Designing a minibinder against an acylphosphatase

The target is an acylphosphatase from an unclassified Candidatus Hydrogenedentes organism, and its sequence, possibly one domain of the protein, is: MFDVLHVVVSGRVQGVGFRYAAHAEAVSLGLTGWIRNRADGSVEARFEGARNPLEQILAWCRQGPAWASVTGVVHEWSHAENKHETFEIRR

The site combines a helical surface with neighboring loops. The binder has 92 residues and starts as: DLKEYFFDFVEEIFENFIRELYELLNSGDKSIEEKIEELREKGEIFKKEVRRFFDLYSEFDPFSEEDIEQFRAFERLADLLVRLLERRVLRR

Modelled complex:
């Protein structure tokens, strides 16, 4: 059983390197899952792993990389029996 | 491939950097001195971000000398663009 954090990040968050920066953070924290751009301009992600690293990536999402201007982060916690093998950037 | 993600990142933030420079040049409410200062700042932000992510990704997958030279070419290009645009601003 793994903890799961699902986030939707709003603001100026597409085209500023957000997905790639989040990928680097997730891999560094040992998290799996995926991240993608949504058609409405937000960034959506699923992070899977231990609670402490997940809380760290959530805090990171509120800031983003230097060029990002995050105006909101909507998140939901859950659990899963299976997790992804890697952290994937979806296009 | 982690190297591919790094270079995709560099391309995405380089495109954003170009957009930021364009918007700055077209601002109507900034002095010449303010534009020059901001041009230089944006160039430094771009290089800092590239360096930071290069360091992060290199811990997972070592980069070749060719990869390092390509990343540094982006840094040199950013410096060149800032200098060219400084000259454009000063000619007004």
């Amino acid at each position: 059983m793994f903890d799961v954090l699902h986030v939707v990040v709003s603001g100026r968050v597409q085209g500023v390197g957000f997905r790639y920066a989040a990928h680097a953070e997730a891999v560094s924290l040992g998290l799996t899952g995926w991240i993608r751009n949504r058609a409405d301009g937000s960034v959506e992600a699923r992070f899977e792993g231990a609670r402490n690293p997940l809380e760290q990536i959530l805090a990171w999402c509120r800031q983003g990389p230097a060029w990002a201007s995050v105006t909101g982060v909507v998140h939901e916690w859950s659990h899963a029996e299976n997790k992804h093998e890697t952290f994937e950037i979806r296009r | 491939d982690l190297k591919e993600y790094f270079f995709d990142f560099v391309e995405e933030i380089f495109e954003n950097f170009i957009r930021e420079l364009y918007e700055l040049l077209n601002s109507g409410d900034k002095s010449i001195e303010e534009k020059i200062e901001e041009l230089r700042e944006k160039g430094e932000i771009f290089k800092k971000e590239v360096r930071r992510f290069f360091d992060l990704y290199s811990e997972f997958d070592p980069f070749s000398e060719e990869d390092i030279e390509q990343f540094r070419a982006f840094e040199r290009l950013a410096d060149l663009l800032v200098r060219l645009l400084e000259r454009r601003v000063l000619r007004r």

Every structure and binding outcome here is computed; nothing was measured. Target residues are always identified as such, and all others belong to the binder. Each design is compared with the parent sequence, meaning the best so far.

When I32→V/I45→K/V50→I is introduced into the starting sequence, predicted binding declines. K45 keeps the isoleucine's contact with target W67 and adds target A66, which E49 stops touching. Positions 32 and 50 have no lasting target contact either way. The cause cannot be assigned, and the parent stays.

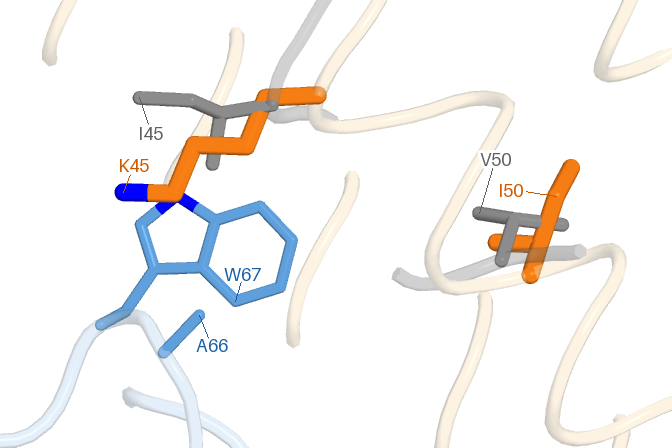
I45→K/V50→I near target A66 and W67, with old side chains gray, new ones orange and target residues blue. Only one of the repeated predictions is pictured each time, with dashes for its possible hydrogen bonds; only those that persist from model to model count as bonds in the text.

The K42→R/F53→Y/L56→I design is a keeper, predicted to bind better. Y53 still lies against target A21 and A24, and its added hydroxyl allows a hydrogen bond to target E25. I56 meets target A24 more fully, R42 stays against target W67, F17 joins it there, and E49 bonds to the backbone of target A66. Adding polar bonds without giving up nonpolar contact plausibly helps. This becomes the parent sequence.

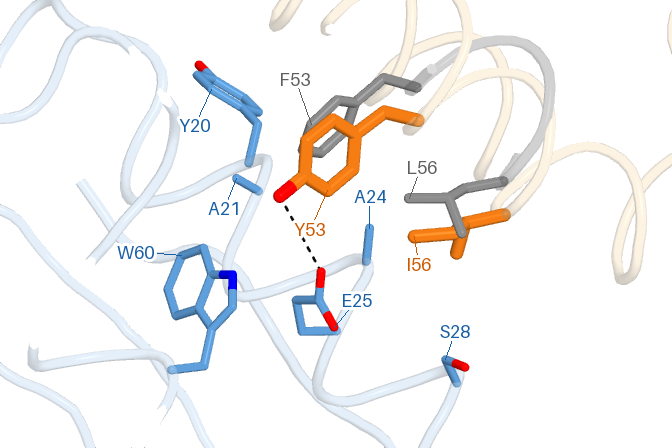
F53→Y/L56→I near target A21, A24, E25 and S28.

The modelled outcome of E12→R/I56→E is a greatly destabilized complex, with no reliable placement of the binder. In the parent, E12 accepts hydrogen bonds from the backbone of target V16 and G17 and pairs with target R19, while I56 covers target A24. Reversing the first residue's charge and putting a charge on the second could each do harm.

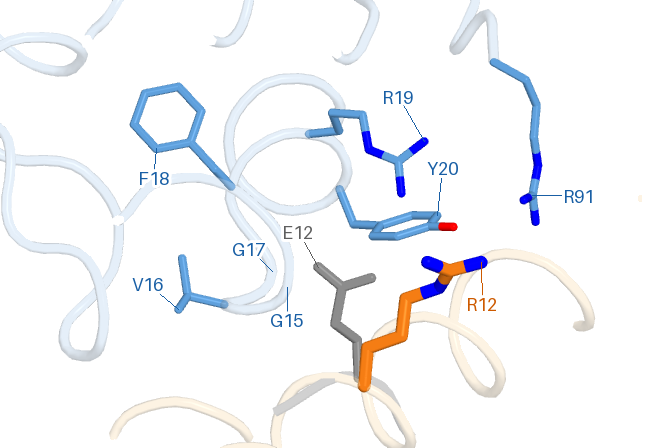
E12→R, overlaid on the parent's pose, near target V16, G17 and R19.

The bottom line on N16→W/F17→I/R52→Y is poorer predicted binding. W16 gains contact with target V16 and W67, and I17 still touches the latter. However, Y52 trades a salt bridge to target E25 for a hydrogen bond, and E20 loses target R12 and W67. These mixed changes identify no single culprit.

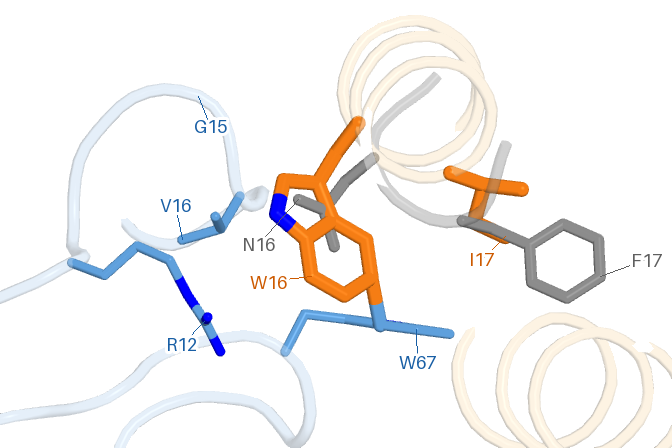
N16→W/F17→I near target R12, V16 and W67.

All told, the N16→F/E20→R design is expected to bind more strongly, and it becomes the parent. Where asparagine only grazed the loops, F16 rests against target R12, V16 and W67. R20 replaces a salt bridge to target R12 with a nearby like charge, so the likely reading is that the new ring outweighs an electrostatic cost.

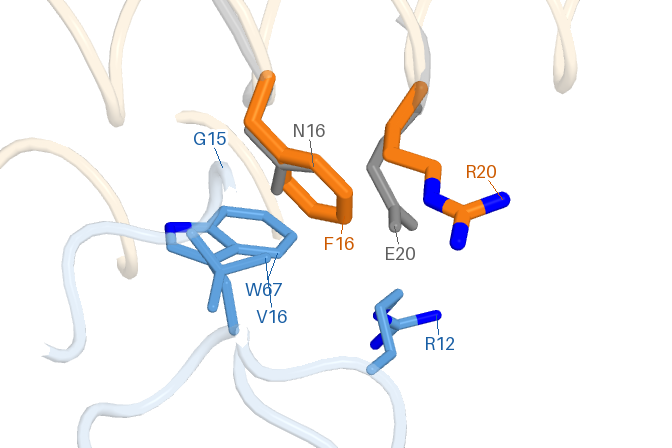
N16→F/E20→R near target R12, V16 and W67.

D8→N/I13→G/L39→M is a probable improvement in computed binding, and all three carry forward. Isoleucine's contact with target W67 gives way to a hydrogen bond from the G13 backbone, while R42 gains bonds to the backbone of target A66 and A68. Removing a side chain may let this loop settle closer. N8 keeps contact with target Y20, and M39 just brushes target W67.

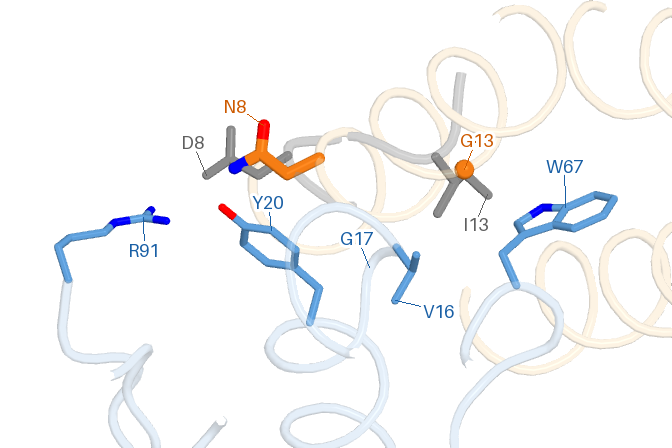
I13→G/D8→N near target G17, Y20 and W67.

When F9→I/F17→M goes into this parent, predicted binding declines sharply. F9 spans target G17, Y20 and A21, whereas I9 loses the glycine and touches target W67. M17 leaves that tryptophan, and the G13 hydrogen bond disappears. A branched side chain may substitute poorly for the flat ring at position 9, though M17 could contribute.

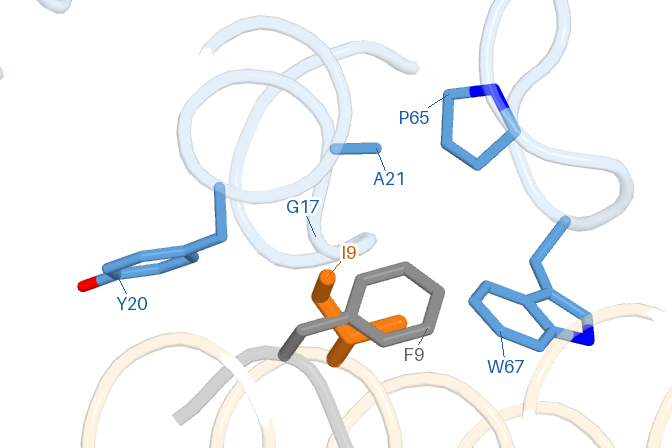
F9→I near target G17, Y20, A21 and W67.

The E12→D/I45→A design brings no predicted gain or loss, so the parent stays. The shorter aspartate still touches target G17 but loses the backbone hydrogen bonds, and A45 scarcely reaches target A66. The contacts do not explain this tolerance; perhaps keeping an acid near the loop is enough.

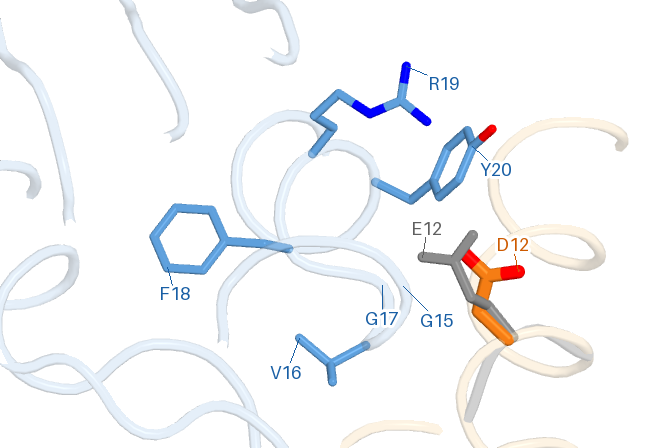
E12→D near target G15, V16, G17 and R19.

The outcome of N8→W/F9→Y is a complex of about the same modelled stability, and neither mutation is kept. W8 touches target Y20 as asparagine did, and Y9 preserves the contacts with target G17, Y20 and A21. A second kind of aromatic ring appears acceptable here.

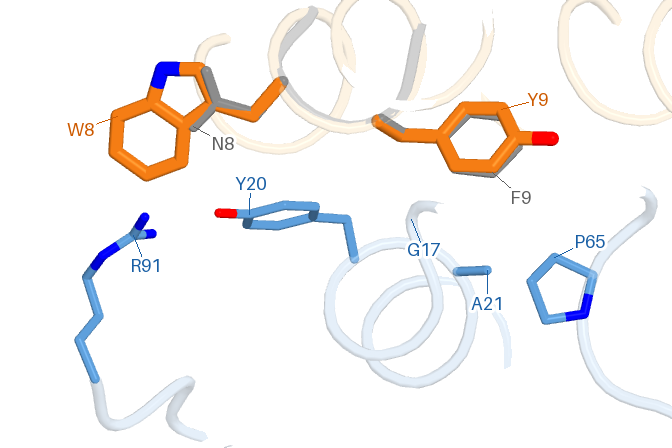
F9→Y/N8→W near target G17, Y20 and A21.

For Y5→H/R42→E/G43→E, the bottom line is that predicted binding is essentially unaffected. H5 retains the tyrosine's contacts with target Y20, H23 and I89. Neither glutamate engages the target steadily, and the loop hydrogen bonds from positions 13 and 42 vanish. Those bonds may be dispensable, or offset as F9 and E49 reach target W67. The parent stays.

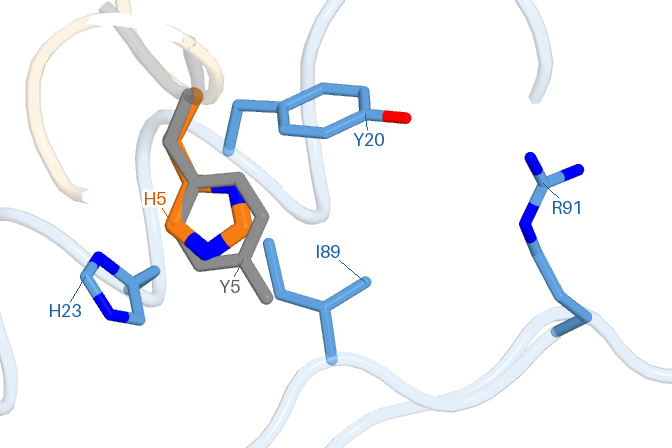
Y5→H near target Y20, H23 and I89.

All told, N8→D/R42→Y is predicted to bind no differently and is set aside. D8 still touches target Y20, and Y42 lies against target W67 without arginine's hydrogen bonds. Both positions look permissive.

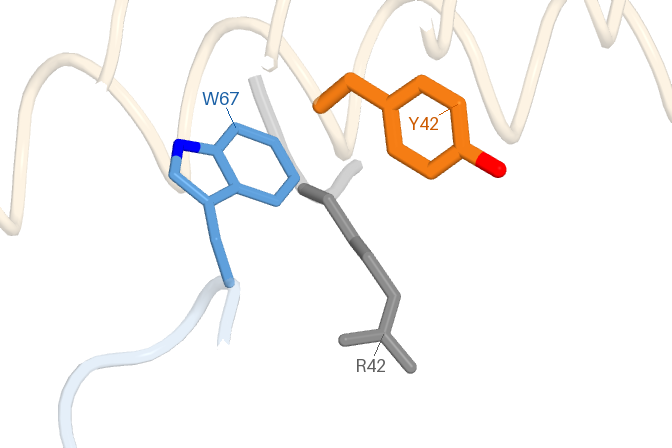
R42→Y beside target W67, with the old binder overlaid on the new pose.

F9→Q/F16→L is a probable major impairment, with the prediction yielding no trustworthy complex. It removes the ring lying over target G17, Y20 and A21 together with the ring against target R12, V16 and W67. Lost aromatic surface is a reasonable explanation, though the two effects cannot be separated.

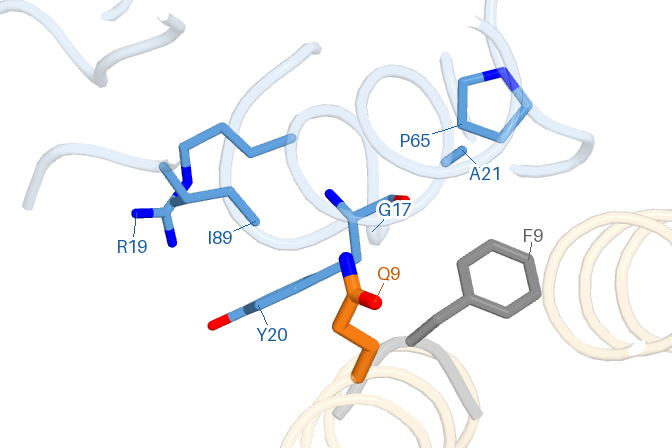
F9→Q, overlaid on the parent's pose, near target G17, Y20 and A21.

When L2→I/Y5→W/F9→T/E12→T is introduced, expected binding drops steeply, and the binder's position is too uncertain to read contacts. Threonine supplies neither the ring of F9 nor the charge of E12, both formerly beside target G17. The two mutations near target H23 could also matter.

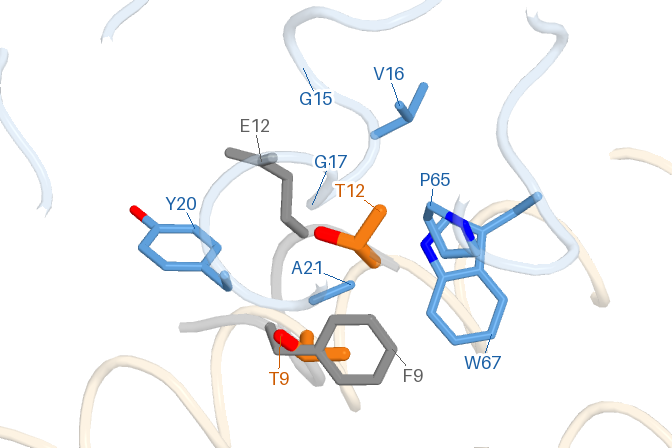
E12→T/F9→T near target V16, G17, Y20 and A21.

The N8→D/F9→V design is one to drop, predicted to bind far worse and lacking a dependable binding mode. Since D8 was tolerated earlier, this is the clearest evidence about position 9. Valine is hydrophobic but probably too small to cover target G17, Y20 and A21.

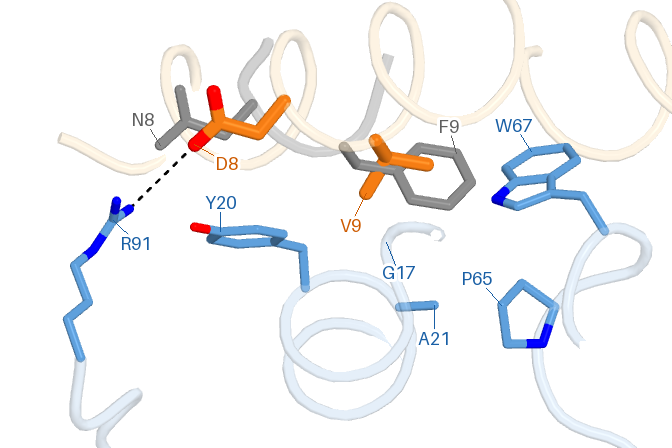
F9→V/N8→D near target G17, Y20, A21 and R91.

The computed outcome of Y5→T/F17→A/I45→K/F60→H is a more stable complex, making this the parent. T5 keeps target Y20 and H23 but loses target I89, A17 still touches target W67, and H60 stays on target V27. K45 adds a hydrogen bond to the backbone of target G64, and R42 gains one to target S69. These bonds may help, but I45→K also appeared in the weaker first design, so its neighbors probably matter.

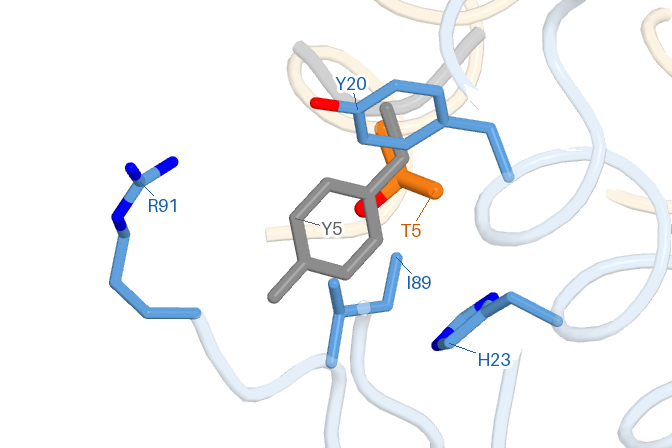
Y5→T near target Y20, H23 and I89.

The bottom line on L2→Y/Y22→N/G43→A is little change in predicted binding. Y2 reaches target H23 and V27, where leucine only skimmed the histidine, and A43 meets target W67 more closely. Position 22 remains outside the interface. The extra contact brings no evident benefit, and the parent stays.

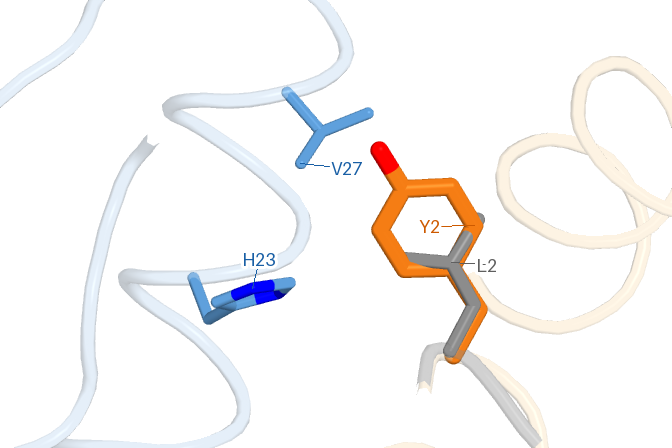
L2→Y near target H23 and V27.

All told, L2→Y/V10→A is expected to bind about as well as the parent and is not adopted. Y2 again contacts target H23 and V27, while position 10 has no stable target contact. More bulk at this edge seems to add little.

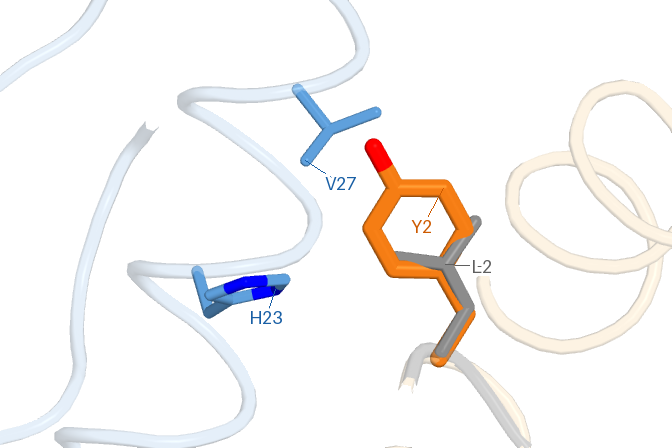
L2→Y beside target H23 and V27.

The best design overall carries Y5→T/D8→N/I13→G/N16→F/F17→A/E20→R/L39→M/K42→R/I45→K/F53→Y/L56→I/F60→H. It has a confidently modelled interface and is predicted to bind far better than the start. Its sequence is: DLKETFFNFVEEGFEFAIRRLYELLNSGDKSIEEKIEEMRERGEKFKKEVRRYFDIYSEHDPFSEEDIEQFRAFERLADLLVRLLERRVLRR

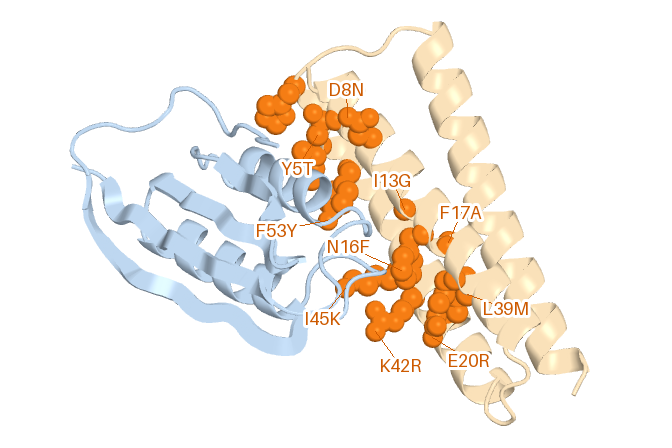
The final complex, with the target pale blue, the binder pale orange and side chains that differ from the start as orange spheres.

On the binder's first helix, the predictions favor phenylalanine or tyrosine at position 9, over target G17, Y20 and A21, and an acid at 12, beside the backbone of target V16 and G17. They also favor F16 and G13 around target W67. On the second helix, the preferred design uses Y53 to bond with target E25, Y57 (never varied) against target H23 and A24, and long polar side chains at 42, 45 and 49 to reach the backbone of the target's W67 loop. Each gain came from grouped mutations, so individual credit is tentative.

Positions 2, 5, 8 and 42 appear flexible, and enlarging them is no sure route to a gain. The things to avoid are a nonaromatic residue at 9 and loss of the acid at 12, since every large fall in predicted binding includes at least one of them.